The starting design is a nanobody that lies across a set of strands on bL21, a protein of the large ribosomal subunit from Holospora. All structures and binding outcomes described here come from computation, not measurement. Residues are numbered sequentially along each chain, with no antibody numbering scheme.

Target sequence: MYTVLKTGGKQYRVEQGRFLDVERLPCSVGDVLNLDGWSIQLEGAVLPAKILAVSLGEIKSKKVLIFKKKRRHNYRRKRGHRQVLTRVRIESIEI

Starting design: QVQLQESGGGLVQPGGSLRLSCSASGSISSFTLLGWYRQALGKQRELVANIFSNGNIYYIDSVKGRFTISRDNAKNMVYLQMNSLKPEDTAVYFCNAVRPGLGPNAEPGDYWGQGTQVTVSS

The predicted pose of the binder on its target:
Amino acid sequence: MYTVLKTGGKQYRVEQGRFLDVERLPCSVGDVLNLDGWSIQLEGAVLPAKILAVSLGEIKSKKVLIFKKKRRHNYRRKRGHRQVLTRVRIESIEI
Amino acid sequence: QVQLQESGGGLVQPGGSLRLSCSASGSISSFTLLGWYRQALGKQRELVANIFSNGNIYYIDSVKGRFTISRDNAKNMVYLQMNSLKPEDTAVYFCNAVRPGLGPNAEPGDYWGQGTQVTVSS
Repeated sequence: MYTVLKTGGKQYRVEQGRFLDVERLPCSVGDVLNLDGWSIQLEGAVLPAKILAVSLGEIKSKKVLIFKKKRRHNYRRKRGHRQVLTRVRIESIEI
Repeated sequence: QVQLQESGGGLVQPGGSLRLSCSASGSISSFTLLGWYRQALGKQRELVANIFSNGNIYYIDSVKGRFTISRDNAKNMVYLQMNSLKPEDTAVYFCNAVRPGLGPNAEPGDYWGQGTQVTVSS
């Protein structure tokens, strides 16, 4: 049996006590979040799961740099790009 | 790094009260989240209450109005006042502290105490 959290168009395998960084959620530090997911049983049954999490705040992912095979003299103005993620801890999973 | 020690557990009759304390070996002001969890025999550990550095407090429905979480940053203490105790509150209670690790490449971390037994006998 395992549980999948679905949020922000992505899926995450979760378990109680796990920290994870998910697509930015409209929440503040300290918000308790009721998130939707699915529990996948060994028998193949798929049951809805309620996932309780707490928001720990926002983080920025690592800066994404785009390299070209050929460097131009002034190309060092390449823009860094970082996604904003919400860090959460999974508090409970209820079927 | 940070060590947590719970105290104040014991045996109490239904309707009674207990106050749990959690002593930290270091400053608790640096933790974003402090909380109490409990684990009854044969069950998964569950959240009871959280208190955040911004002052927000969360309780699960089954303890609202009966339990009060608080913190004393000067003494590095976290408390859980438990009133109107019921047999279903019987569990080992754990103190938890969380660093969110929000800097670049920082990892989140959590710290747990060893637990204190609370038994509410009928």

The binder's CDR3 makes much of the contact. Its V98, P108 and D110 rest on target F19, the backbones of P100, G101 and A106 hydrogen-bond to target R87, and L102 lies against target G57 and I59. Target R89 forms a salt bridge with binder D110 and hydrogen bonds with binder N96 and framework Y37, which also bonds to target E91. In CDR1, L33 meets target L56, while CDR2 covers target V29, G30, V32 and V54.

Each step adds binder mutations to the best design so far, called the reference, and is compared with it.

Step 1, V98->N/P100->V/E107->M, likely disfavors complex formation strongly. The model can no longer place the binder with confidence. V98 sits against target F19 and L56, a greasy patch that may suit polar asparagine poorly, but any of the three mutations could contribute. The starting design remains the reference.

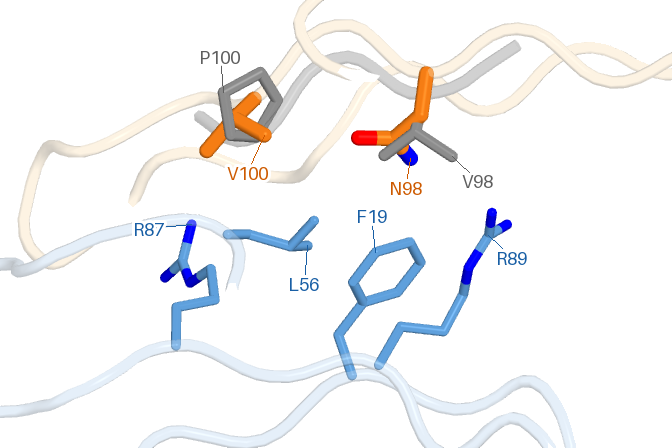
V98->N/P100->V near target F19, L56, R87 and R89, with old side chains in gray, new ones in orange and target residues in blue. Each close-up shows one of several predicted models, with close polar atoms joined by dashes; some don't hold up in repeat predictions, and the text doesn't count them.

Step 2, N105->G/A106->E/G109->D: a better binder by prediction, and the new reference. These CDR3 mutations add no contacts. Position 106 keeps its backbone bond to target R87, position 105 gives up a faint touch on target K62, and 109 stays clear. Added negative charge may complement this basic surface, though the contacts do not explain the gain.

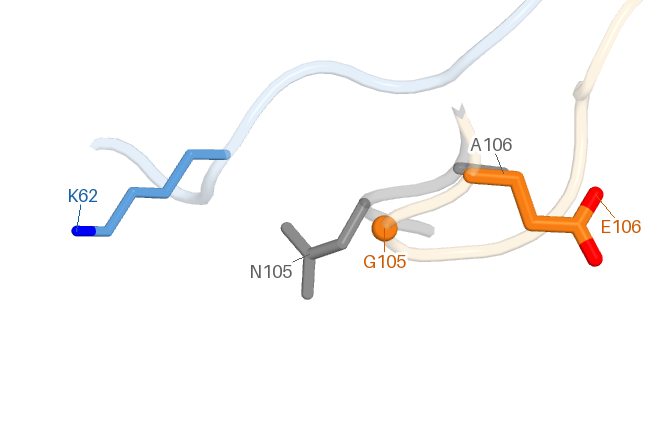
A106->E/N105->G near target K62.

In step 3, per the model, N54->Y/V98->W/G101->Y probably lowers affinity sharply, and no reliable pose emerges. Three large rings replace small residues that all engage the target: N54 bonds to the backbone of target V29, V98 covers target F19 and L56, and G101 bonds to target R87. Crowding is a plausible cause, and the reference stands.

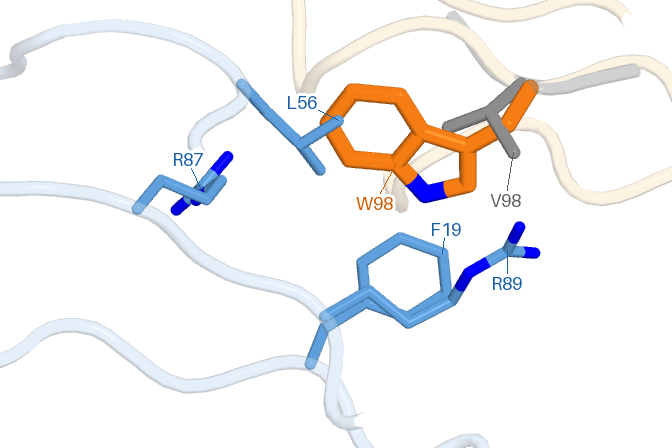
V98->W near target F19, L56, R87 and R89, with the variant laid onto the earlier design's pose.

Step 4, N56->Q/P100->Y, likely weakens the complex greatly and is dropped. Q56 only grazes target V29, G30 and D31, as asparagine does. Y100 still lies on target L56, adds a bond to its backbone and leans on target R87, but loses proline's backbone bond to that arginine. Binder L102 leaves target G57 and R87, and Y58 leaves target L52, while P104 reaches target S61 and K62. The ring may be displacing the loop.

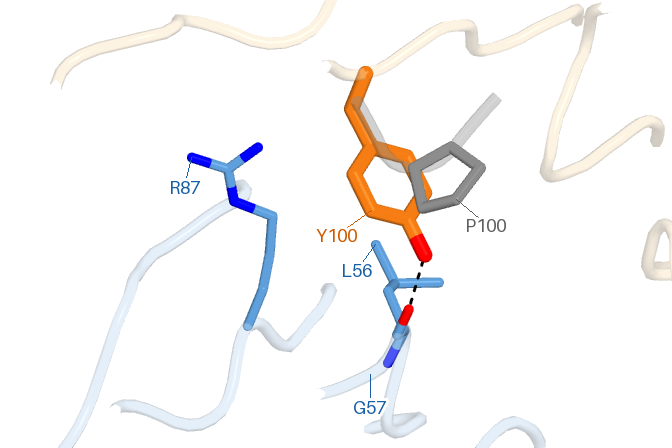
P100->Y near target L56, G57 and R87.

Step 5, G101->Q/P108->V: a worse predicted binder, so the reference is unchanged. Q101 retains the backbone bond to target R87, and V108 sits on target F19 and R87 as proline does. Binder L102, however, slips off target G57, which suggests that one or both mutations alter the shape of CDR3.

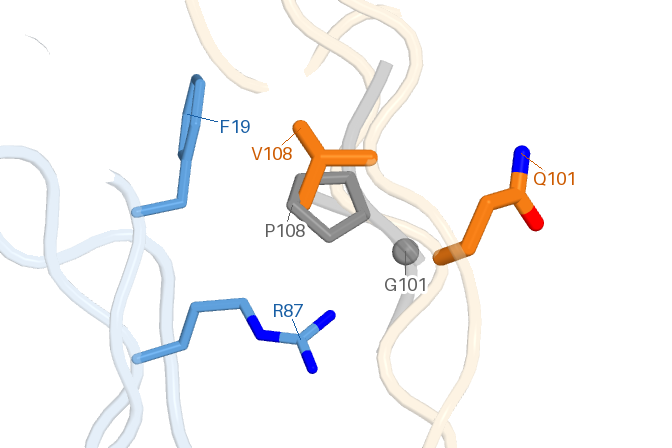
P108->V/G101->Q near target F19 and R87.

In step 6, per the model, F52->I/N56->R/V98->E probably cuts affinity steeply and is discarded. The pose becomes uncertain. The binder loses the aromatic ring that covers target G30 and V54, and gains a charge facing hydrophobic target F19 and L56. Either could be costly, and the effect of R56 cannot be separated from theirs.

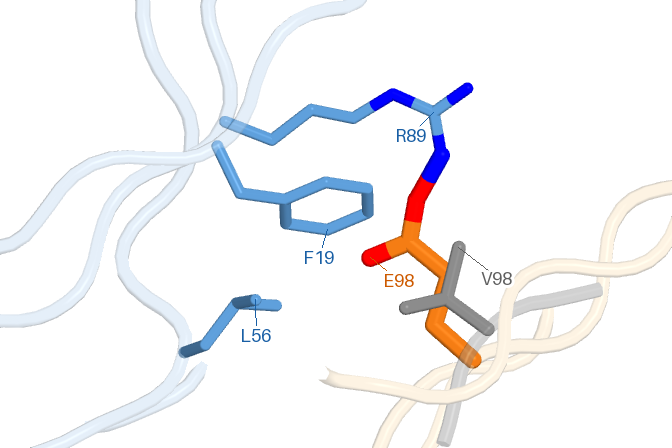
V98->E near target F19, L56 and R89.

Step 7, L33->V/G101->N, likely favors complex formation and becomes the reference. The shorter V33 only brushes target L56 and R89, where leucine presses on target L56. N101 keeps the backbone bond to target R87, and binder L102 loses its contact with target I59. These changes offer no clear reason for the improvement.

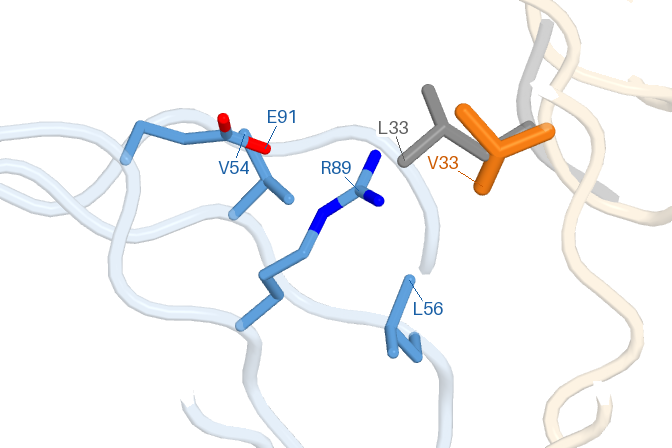
L33->V near target V54, L56, R89 and E91.

Step 8, T32->H/Y58->F: a much worse binder in the prediction, and not retained. H32 loses threonine's slight contact with target V29 and L56, while F58 rests on target V32 just as tyrosine does. Such modest changes do not account for so large a drop.

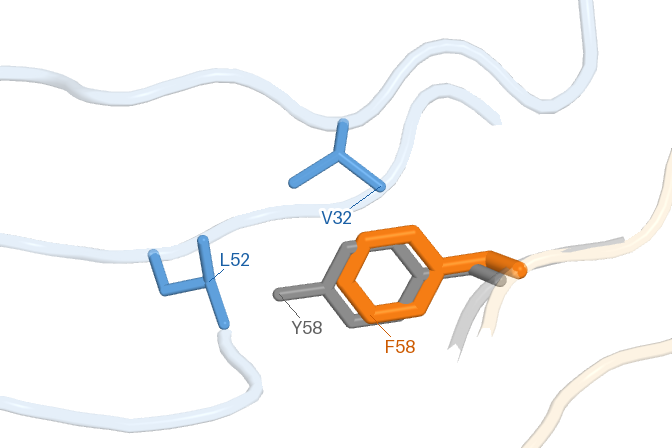
Y58->F near target V32 and L52.

In step 9, per the model, N56->K/P100->A probably boosts affinity, and both mutations carry forward. Where asparagine only skims the target, K56 lies along target G30, bonds to the backbone of target V29 and forms a salt bridge with target D31. A100 preserves proline's contact with target L56 and its backbone bond to target R87. The long, positive lysine is the natural explanation, although it is not tested alone.

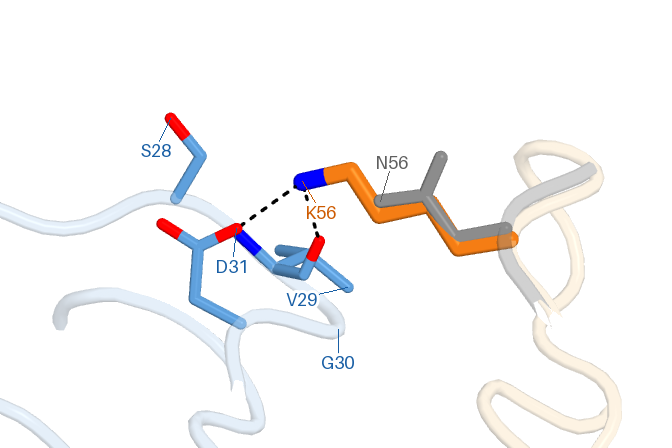
N56->K near target S28, V29, G30 and D31.

Step 10, K56->R/A100->R/L102->F, likely destabilizes the complex severely, leaving the reference in place. R56 keeps the bond to target V29 and the salt bridge to target D31, but no longer lies on target G30. R100 loses both of alanine's contacts, and F102 only grazes target I59 and R87, where leucine fits against these and target G57. The larger side chains seem to unseat CDR3, despite new contacts from binder P104 to target S61 and K62 and from binder F52 to target V29.

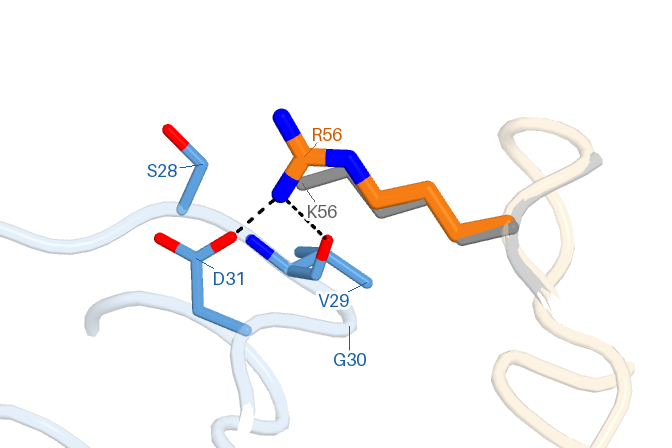
K56->R near target S28, V29, G30 and D31.

Step 11, N96->R/L102->W/D110->Q: a far poorer binder by computation, with no dependable pose, so it is set aside. N96 and D110 both hold target R89. The mutations remove the negative partner and bring a positive charge close, which may repel that arginine. Tryptophan may also be too bulky for leucine's place on target G57, I59 and R87.

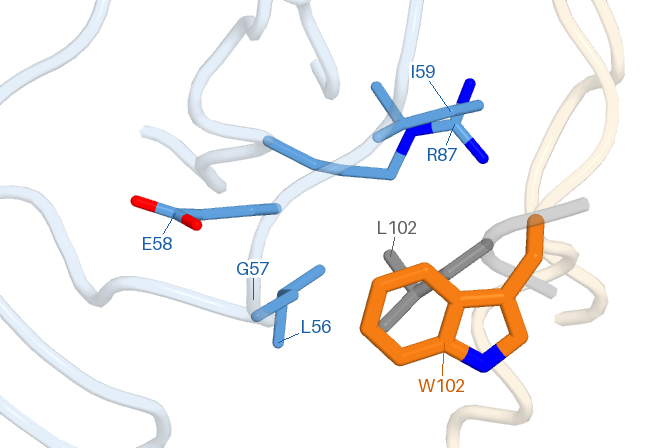
L102->W near target L56, G57, E58, I59 and R87.

In step 12, per the model, Y58->D/E106->W probably leaves affinity about the same, and the reference stays. D58 largely gives up tyrosine's contact with target V32 and L52, while binder N50 gains a hydrogen bond to target E91, perhaps in compensation. W106 keeps the bond to target R87. Alanine, glutamate and tryptophan all make this bond, as befits one formed by the backbone.

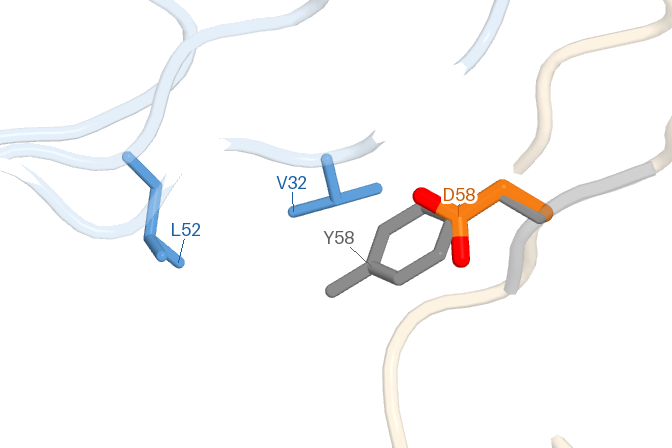
Y58->D near target V32 and L52.

Step 13, N96->G/P104->H, likely disfavors complex formation and is not kept. Glycine has no side chain to continue N96's hydrogen bond to target R89. H104 settles against target K62 and R82, where proline only brushes target K60, and binder T32 and V98 gain contact with target L56. The lost bond may matter more than these additions.

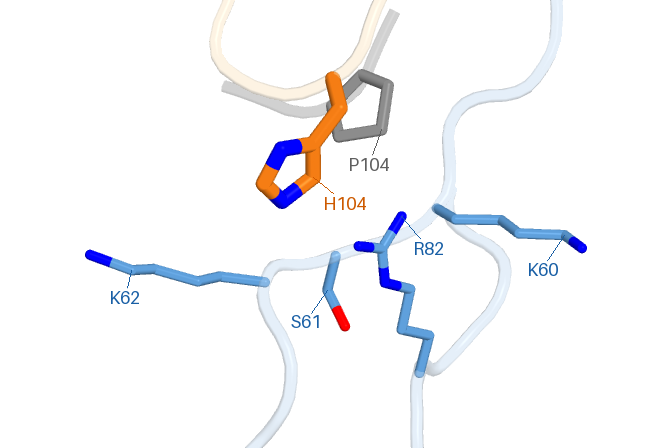
P104->H near target K60, S61, K62 and R82.

Step 14, N96->Y/P104->T: a much weaker predicted binder, also left behind. Y96 makes only glancing contact with target R89 and E91, without asparagine's hydrogen bond, and T104 has no lasting contact. Binder Y37 stops resting on target E91 and N101 loses its bond to target R87, though T32 gains target L56. A ring at 96 may disturb the surrounding polar network.

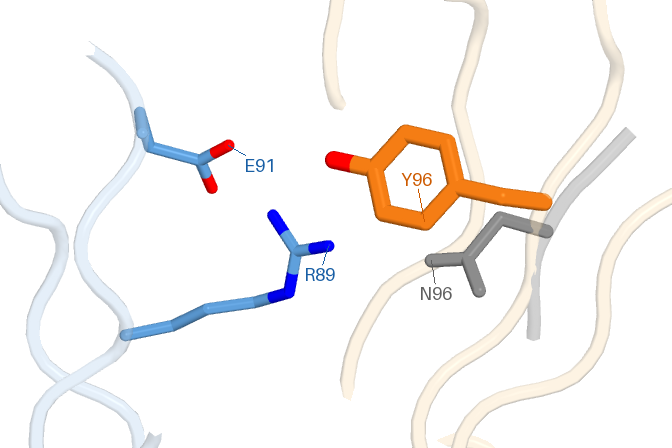
N96->Y near target R89 and E91.

In step 15, per the model, P104->R/E107->P probably has little effect on affinity, so the reference holds. R104 loses a faint touch on target K60, position 107 still only grazes target R87, and binder A100 comes off target L56. Both mutated positions look peripheral, which points to 96 as the likelier source of the two preceding losses.

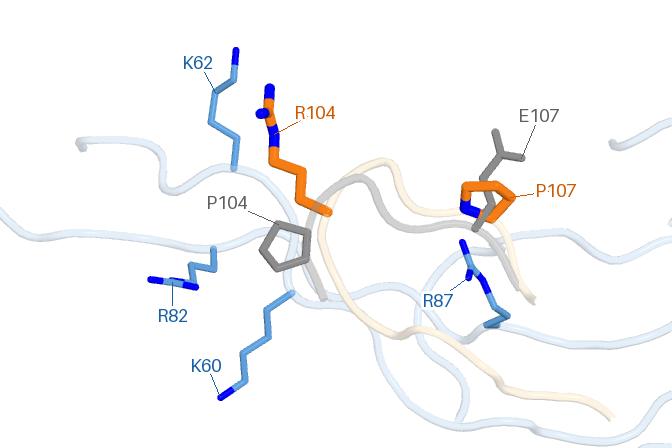
P104->R/E107->P near target K60, K62, R82 and R87.

Step 16, V33->L/N101->P, likely disfavors complex formation by a wide margin and is rejected. L33 regains its contact with target L56, and P101 keeps the backbone bond to target R87. Yet the flanking binder residues A100 and L102 both lose hold of that arginine. Earlier references carry L33, so the rigid proline is the stronger suspect, though reverting 33 may cost something too.

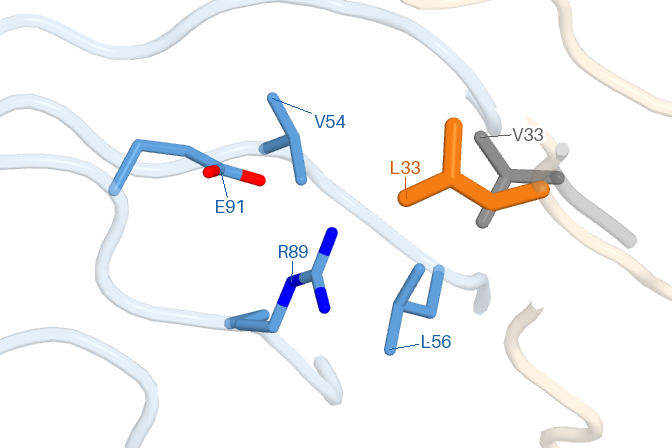
V33->L near target V54, L56, R89 and E91.

Step 17, F52->M/N101->E: a far worse binder according to the model, and not adopted. M52 still covers target G30 and V54, and E101 still bonds to target R87. Binder Y37 no longer rests on target E91, while T32 and V98 gain target L56. A flat ring may fit over the target glycine better than flexible methionine, but the contacts leave the size of the loss unexplained.

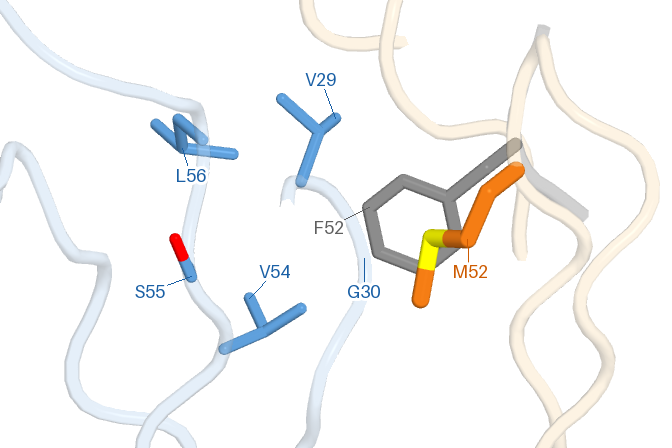
F52->M near target V29, G30, V54, S55 and L56.

The best design overall is the one from step 9, carrying L33->V/N56->K/P100->A/G101->N/N105->G/A106->E/G109->D. It is predicted to bind far better than the start, with a confidently modelled interface.

Final design: QVQLQESGGGLVQPGGSLRLSCSASGSISSFTVLGWYRQALGKQRELVANIFSNGKIYYIDSVKGRFTISRDNAKNMVYLQMNSLKPEDTAVYFCNAVRANLGPGEEPDDYWGQGTQVTVSS

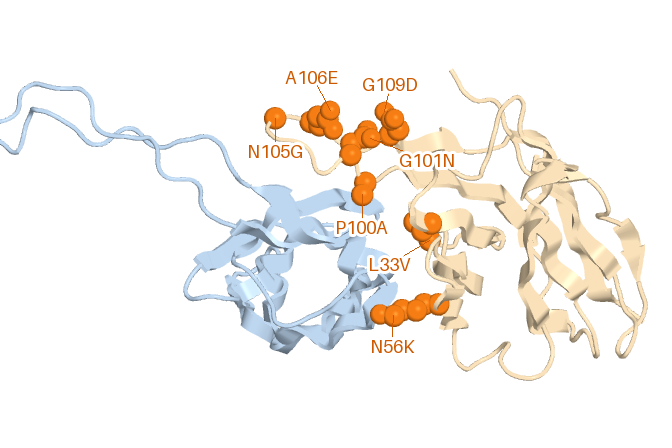
The whole final complex, with the target in pale blue, the binder in pale orange and side chains that differ from the start as orange spheres.

Because every step changes several residues, the preferences at individual positions are inferences. The predictions favor a binder that holds both target arginines. Target R89 is served by a compact hydrogen-bonding N96, an acidic D110 and framework Y37, which also reaches target E91. Target R87 takes backbone bonds from binder positions 100, 101 and 106, with alanine favored at 100 and asparagine at 101. Around these, the predictions favor modest hydrophobic side chains: V98 and P108 on target F19, and L102 on target G57 and I59, with the best design also carrying a small valine at 33. In CDR2, they favor phenylalanine at 52 over target G30 and V54, N54 bonding to target V29, and lysine at 56 reaching target D31.

The changes to avoid are polar or bulky residues at binder position 98, large side chains at 100, aromatic rings at 102, proline at 101, and anything that breaks the bonds to target R89. Binder positions 104, 106 and 107 appear more forgiving. Extra contacts near target K62 come only in designs predicted to bind worse, so they seem a poor exchange for a well-seated CDR3.